Nanobody mutations against a halobacterial EthD family reductase

The surface this nanobody covers on its target, an EthD family reductase from Halobacteria, is mostly helical, with a short stretch of loop alongside. It is rich in glutamate and aspartate, interspersed with threonines, arginines and a few hydrophobic side chains.

Target sequence: MTKLAITLRRREGTSFEEFREYYREEHAPLAADLPGLERYAVSFPSDPESASYDALAELYFPDGETMAAAFDSDLGREVTTDAETFADMDAAERVVLEEDVVVD

Starting nanobody sequence: QVQLQESGGGLVQPGGSLRLSCAASGFTFSRYPMYWVRQAPEKGLEWVSTISRTGKFKYYKDSVKGRFTVSRDNAKNTLYLQMNSLKPEDAAQYYCARAIPGIKYNLENMYRGQGTQVTVSS

Predicted structure:
Amino acid sequence: MTKLAITLRRREGTSFEEFREYYREEHAPLAADLPGLERYAVSFPSDPESASYDALAELYFPDGETMAAAFDSDLGREVTTDAETFADMDAAERVVLEEDVVVD
Amino acid sequence: QVQLQESGGGLVQPGGSLRLSCAASGFTFSRYPMYWVRQAPEKGLEWVSTISRTGKFKYYKDSVKGRFTVSRDNAKNTLYLQMNSLKPEDAAQYYCARAIPGIKYNLENMYRGQGTQVTVSS
Repeated sequence: MTKLAITLRRREGTSFEEFREYYREEHAPLAADLPGLERYAVSFPSDPESASYDALAELYFPDGETMAAAFDSDLGREVTTDAETFADMDAAERVVLEEDVVVD
Repeated sequence: QVQLQESGGGLVQPGGSLRLSCAASGFTFSRYPMYWVRQAPEKGLEWVSTISRTGKFKYYKDSVKGRFTVSRDNAKNTLYLQMNSLKPEDAAQYYCARAIPGIKYNLENMYRGQGTQVTVSS
């Protein structure tokens, strides 16, 4: 199981509420259809005023090859294009992880 | 192939209005956010407005907020920019634009048409 974690920050001049509404209503439904995606969660800070980022996206794939193919697909490219609309992708941090579940 | 064609530019007096249109083809228009960008002589490209793929979310450069309205008709594959209260500093070549997939937001790295000229003179 390969996990992709992405921290995201909103575009300059936009509010957290607008960013979260866009994410929930436009972006997440688009990304949810990525081929091979097995689990997907988007988390928002409980206290946005003190947080260092505005969202954490967590995407689970069977392996790194499946993940790479998903983002190379037509839909994967559409997802990346849509992210530029509402998120500061220069500030986004991506990391590919192998998750150890300690408590289930 | 992505094709974008801008129209509706012209000469107006300060305080006047114009409505720009952009006909899109060669891609599924409703699946992409769209942009308006402009370029005045001897200046770089300047972002003007963005509209989400559904049209629900609209963003504007501060200097045009309240004067410009972006909209789209996904059934007609057409993007619009209503420009009211035009000022001399709005004079530019206006381009309809779409981001290139997988490339960071960069005005120079976007699909765009030939543009349409907006001239504001007294």

All structures and outcomes here are computed, not measured. Each trial mutates the best binder so far, called the parent. Residues are numbered sequentially along each chain, not by an antibody convention, and CDR1, CDR2 and CDR3 are the binder's three variable loops.

Trial 1. The predicted binding call for Pro101Trp is a large loss. In the parent, this CDR3 proline rests against the target's Arg77, whereas the variant cannot be placed reliably on the target. The bulky indole may not fit here.

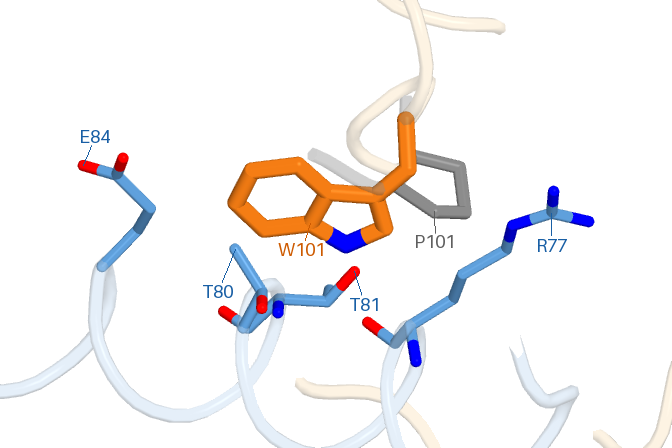
Pro101Trp laid onto the parent's pose near target Arg77, Thr81 and Glu84, with the old side chain gray, the new one orange and target residues blue. Here and below, any dashes link polar atoms that lie close in one sampled model; the text goes by what most predictions agree on, which may be fewer bonds.

Trial 2. For the Gly102Asp variant, binding probably deteriorates sharply. The CDR3 glycine only grazes target Thr81, and aspartate leaves no dependable model of the complex. Added negative charge near an acidic surface could be responsible, as could lost backbone freedom.

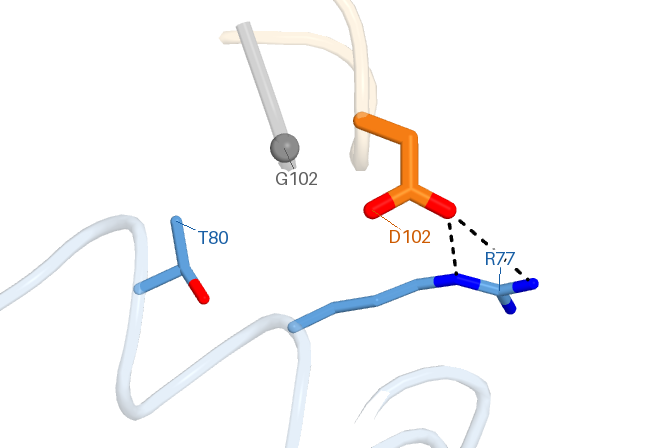
Gly102Asp beside target Arg77 and Thr80.

Trial 3. Following Thr54His, predicted binding is severely impaired. This CDR2 threonine both hydrogen-bonds to target Glu26 and packs against it. The variant has no convincing placement, perhaps because an imidazole cannot reproduce the small hydroxyl's close fit.

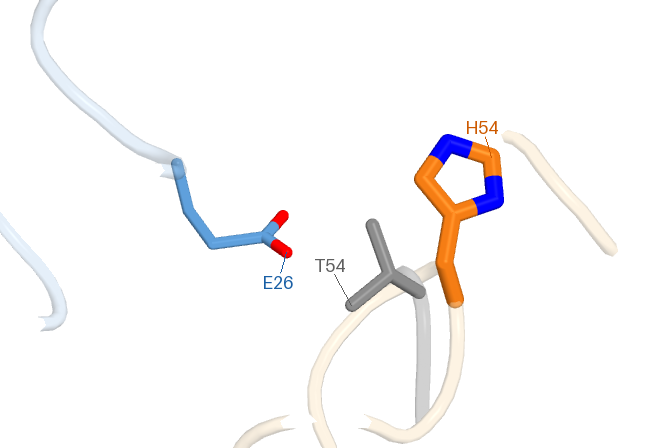
Thr54His beside target Glu26.

Trial 4. For Pro101Leu, the computed verdict is favorable. Where proline meets only target Arg77, leucine also reaches Glu78 and Thr81, and binder Arg53 gains a salt bridge to target Asp82. A flexible, medium-sized hydrophobe seems to fit the carbon portions of these polar residues in a way tryptophan cannot. This variant becomes the parent.

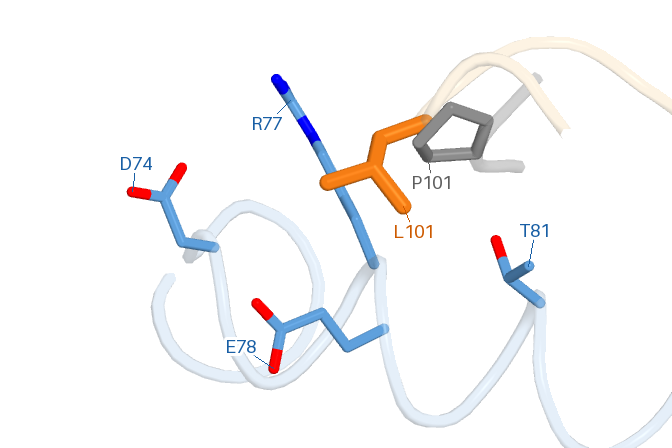
Pro101Leu with target Asp74, Arg77, Glu78 and Thr81.

Trial 5. The modelled interface for Ala99Pro is likely better than the parent's. Alanine merely brushes target Thr81, while proline packs against it and may also stiffen CDR3. That apparently outweighs binder Tyr32 losing its hydrogen bond and packing with target Glu78. The mutation is carried forward.

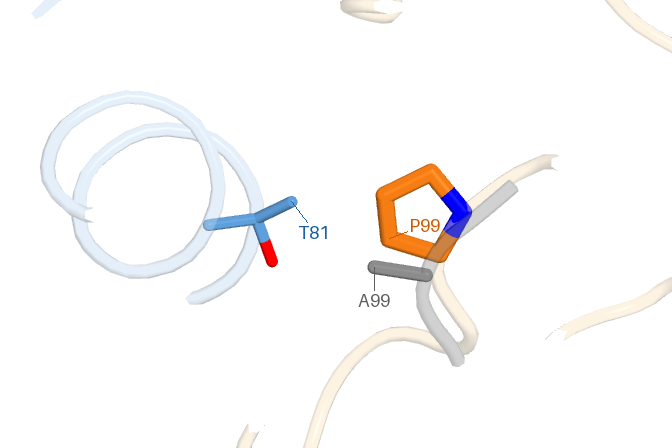
Ala99Pro beside target Thr81.

Trial 6. Arg53Val is predicted to bind far more loosely than the parent. This CDR2 arginine makes backbone-mediated hydrogen bonds with target Glu26, lies against Leu30 and forms the salt bridge to Asp82. Valine gives no reliable complex, plausibly because it lacks both reach and charge.

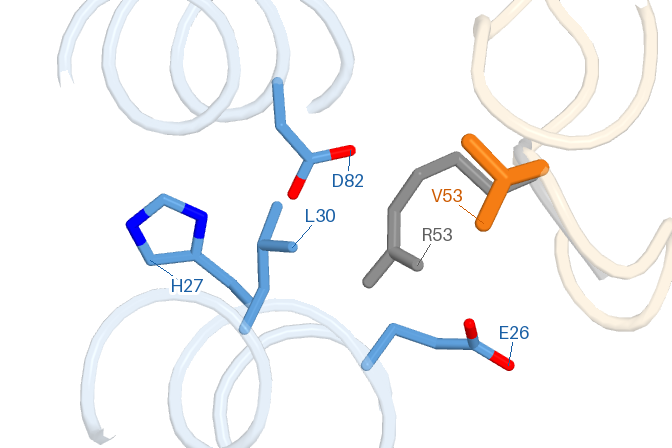
Arg53Val with target Glu26, His27, Leu30 and Asp82.

Trial 7. The computed call for Arg53His is a large loss. Arginine's links to target Glu26, Leu30 and Asp82 give way to an uncertain placement. Histidine is polar but shorter and mostly neutral, so it is probably a poor partner for the aspartate.

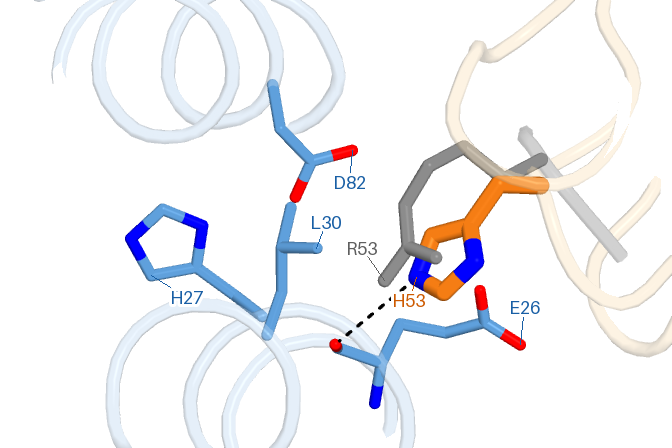
Arg53His with target Glu26, His27, Leu30 and Asp82.

Trial 8. For the Arg53Phe variant, binding is expected to deteriorate greatly. No trustworthy arrangement of the complex emerges. A phenyl ring might replace arginine's packing against target Leu30, but it offers no side-chain hydrogen bonds and no charge for Asp82.

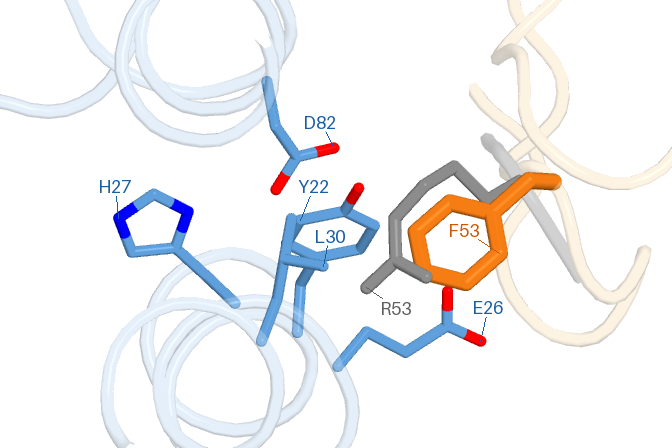
Arg53Phe with target Tyr22, Glu26, Leu30 and Asp82.

Trial 9. Following Phe57Tyr, the complex shows badly impaired predicted binding. The parent's CDR2 phenylalanine nestles against target Glu21, Tyr22 and Glu26, but the variant cannot be positioned with confidence. Tyrosine adds only a hydroxyl, which suggests that the site has no room or suitable partner for one.

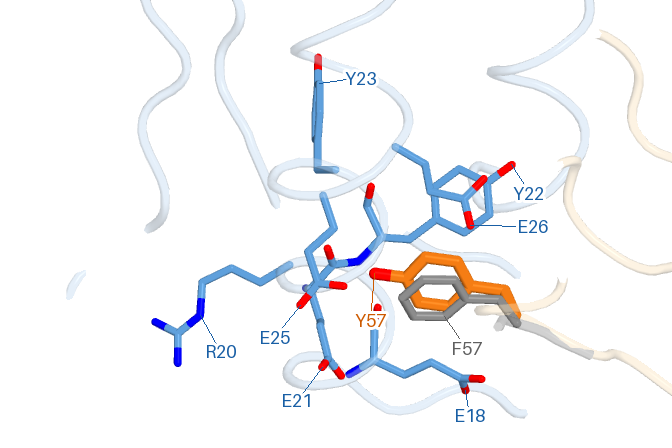
Phe57Tyr laid onto the parent's pose near target Glu21, Tyr22, Glu25 and Glu26.

Trial 10. For Tyr59Lys, the predicted verdict is strongly unfavorable. The CDR2 tyrosine lies against target Thr14 and Thr85 in this parent, while lysine finds no lasting partner. Other contacts shift: binder Arg53, for example, trades a backbone hydrogen bond to target Glu26 for a salt bridge, and binder Pro33 leaves target Thr85. Positive charge alone seems insufficient, even on an acidic surface.

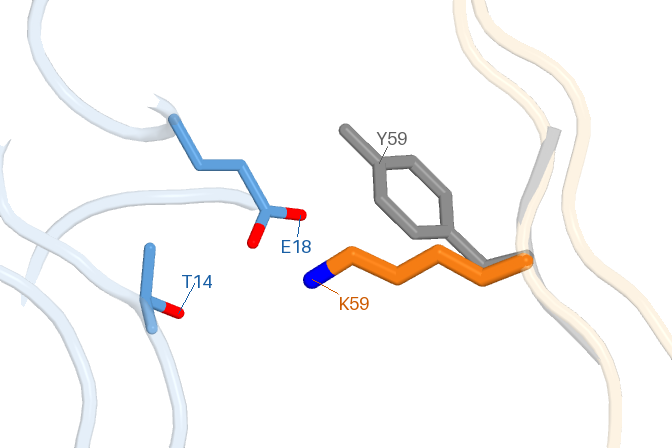
Tyr59Lys near target Thr14 and Glu18, with the parent laid onto the variant's pose.

Trial 11. The modelled interface for Tyr35Arg is likely much worse than the parent's. This CDR1 tyrosine only skims target Glu84 and Thr85, and arginine holds no contact at all. Binder Arg53 also loses its backbone hydrogen bond to target Glu26, so the long, charged newcomer may disturb how the binder sits.

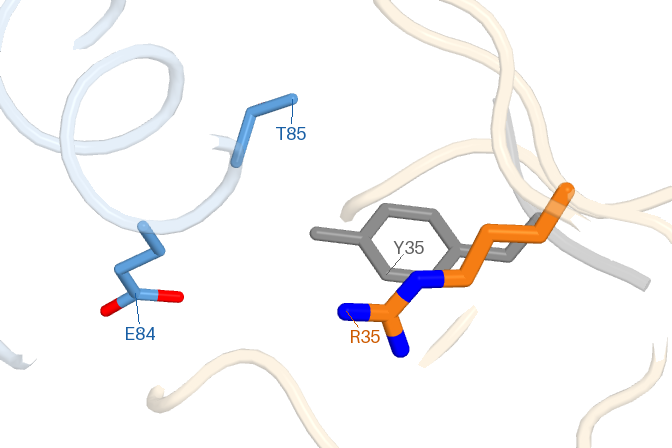
Tyr35Arg near target Glu84 and Thr85.

Trial 12. The predicted binding call for Tyr35Asn is a gain. Asparagine gives up the faint contacts with target Glu84 and Thr85, while binder Tyr105 gains packing against target Thr81. The benefit therefore looks indirect: a small neutral residue may leave CDR3 room that tyrosine and arginine do not. The mutation joins the parent.

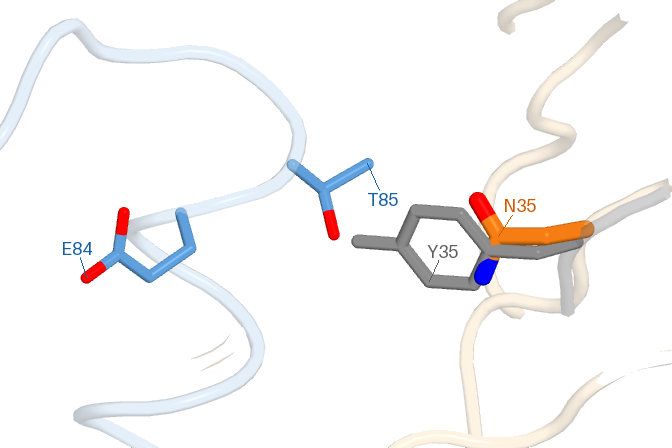
Tyr35Asn near target Glu84 and Thr85.

Trial 13. For the Phe57Thr variant, predicted binding deteriorates steeply. Without the ring that spans target Glu21, Tyr22 and Glu26, the binder has no credible placement. Threonine is probably too small for this patch, and together with the tyrosine result this points to a narrow tolerance of shape and polarity.

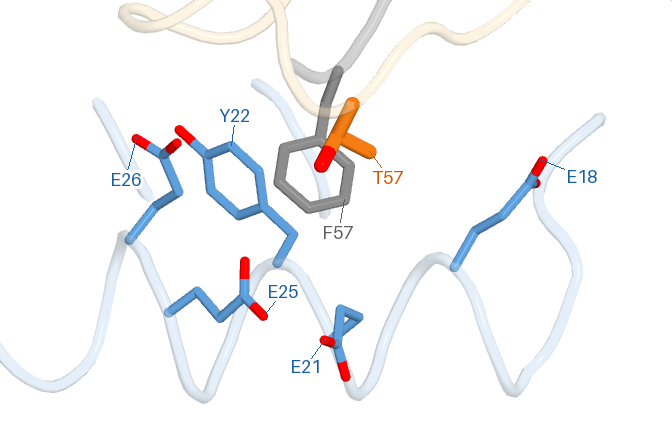
Phe57Thr with target Glu21, Tyr22 and Glu26.

Trial 14. Following Tyr105His, modelled binding is essentially unchanged. Histidine keeps this CDR3 position's packing against target Thr81 and Glu84, and adds backbone and side-chain hydrogen bonds to Glu84. These may do little more than replace bonds to water. The parent keeps its tyrosine.

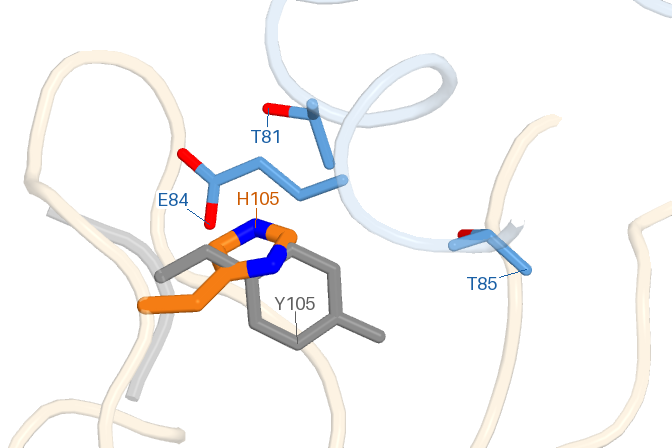
Tyr105His with target Thr81, Glu84 and Thr85.

Trial 15. For Arg53Phe, now in the parent carrying Asn35, the computed verdict is strongly unfavorable. The ring packs against target Glu26 and Asp82, but the salt bridge, the hydrogen bonds and the Leu30 contact disappear. Binder Thr54 also loses its backbone hydrogen bond to target Glu26. Packing alone appears unable to replace arginine's polar network.

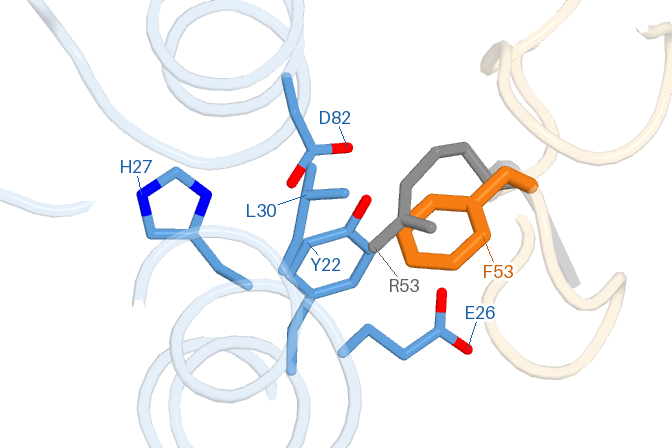
Arg53Phe with target Tyr22, Glu26, His27, Leu30 and Asp82.

Trial 16. The predicted interface for Tyr59Trp is far worse than the parent's. Tyrosine here touches target Arg11, Thr14 and Thr85. Tryptophan keeps Arg11, reaches Tyr22 and Phe86 and hydrogen-bonds to Thr14, but leaves Thr85, and binder Thr54 loses its backbone hydrogen bond to target Glu26. The larger ring may win its new contacts by displacing CDR2.

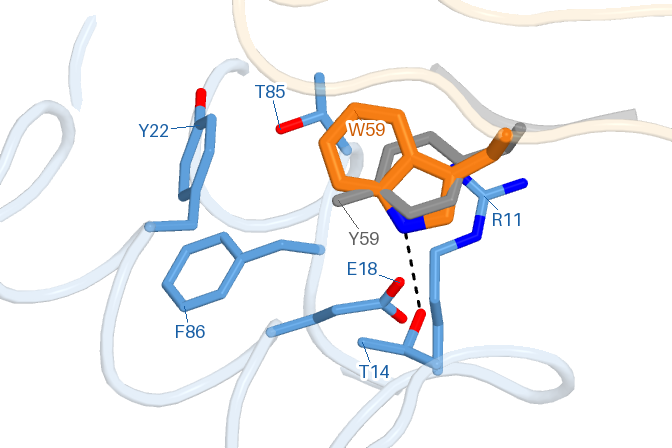
Tyr59Trp with target Arg11, Thr14, Tyr22, Thr85 and Phe86.

Trial 17. Phe57Tyr, made in the current parent, is expected to bind much more loosely. Phenylalanine's fit against target Glu21, Tyr22 and Glu26 again gives way to an unreliable model. The apparent intolerance of the hydroxyl thus holds with either tyrosine or asparagine at binder position 35.

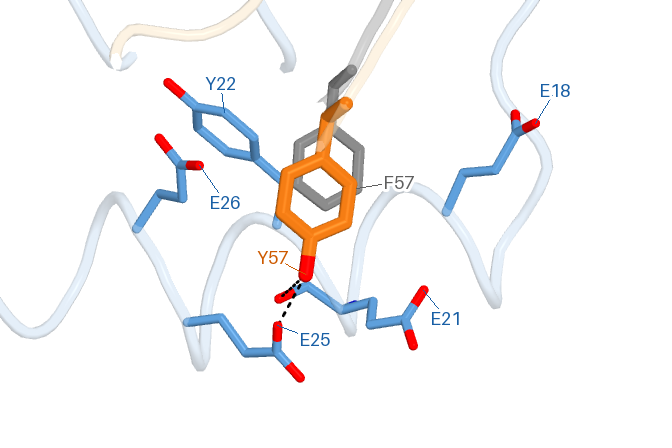
Phe57Tyr with target Glu18, Glu21, Tyr22, Glu25 and Glu26.

Trial 18. The computed call for Lys104Asn is no appreciable change. The CDR3 lysine forms a salt bridge with target Asp90, whereas asparagine makes no persistent contact. The bridge seems to contribute little, as is common when water competes for both charges. The parent stays as it is.

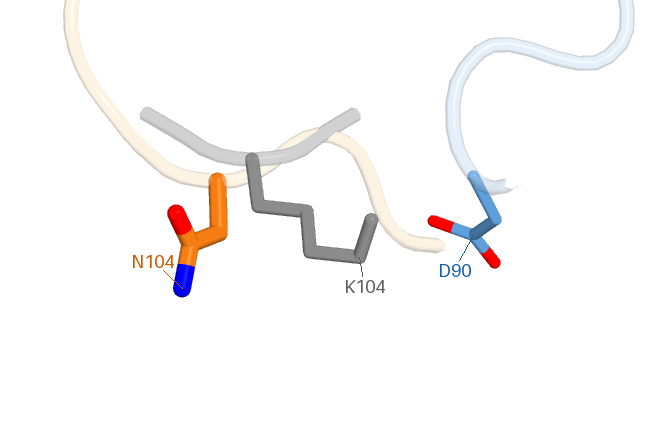
Lys104Asn beside target Asp90.

Trial 19. For the Arg31Ser variant, predicted binding deteriorates markedly. The CDR1 arginine forms a salt bridge with target Glu78, which serine scarcely reaches, and binder Thr54 loses its backbone hydrogen bond to target Glu26. This charge pair may help hold the whole binder in position.

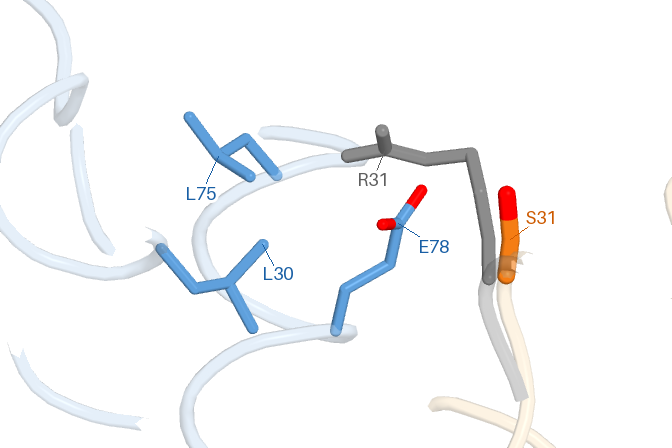
Arg31Ser with target Leu30, Leu75 and Glu78.

The best design overall is Tyr35Asn+Ala99Pro+Pro101Leu. It is predicted to bind far better than the starting nanobody, and its interface is modelled with confidence.

Final sequence: QVQLQESGGGLVQPGGSLRLSCAASGFTFSRYPMNWVRQAPEKGLEWVSTISRTGKFKYYKDSVKGRFTVSRDNAKNTLYLQMNSLKPEDAAQYYCARPILGIKYNLENMYRGQGTQVTVSS

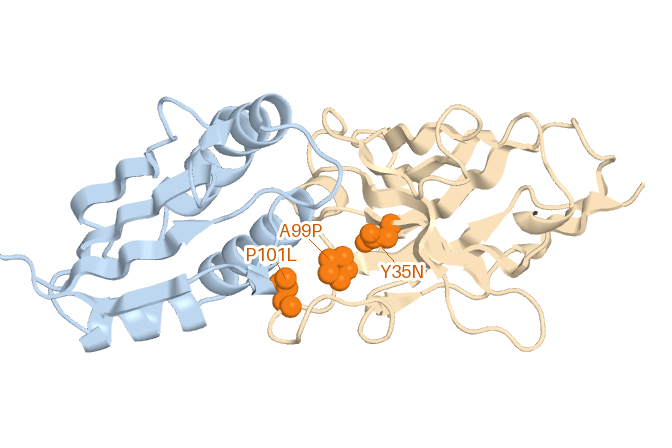
The whole final complex, with the target pale blue, the binder pale orange and the side chains of Tyr35Asn+Ala99Pro+Pro101Leu as orange spheres.

The predictions favor a binder whose CDR2 closely surrounds target Glu26. Binder Ser52, Arg53 and Thr54 supply the hydrogen bonds, an unsubstituted phenyl ring at 57 supplies packing, and tyrosine at 59 spans target Arg11, Thr14 and Thr85. Long positive side chains are favored where they meet particular partners, binder Arg31 with target Glu78 and binder Arg53 with target Asp82. Around target Thr81, the preference is for modest hydrophobic residues in CDR3, proline at 99 and leucine at 101, with a small neutral asparagine at CDR1 position 35. Binder positions 104 and 105 each tolerate the one substitution tried.

The predictions argue against replacing the binder's Arg31, Arg53, Phe57 or Tyr59, even with a similar ring in the aromatic cases. They also disfavor histidine at 54, tryptophan at 101, aspartate at 102 and unpartnered positive charge at 35 or 59. Extra contacts appear worthwhile only when the CDR2 network around target Glu26 stays intact.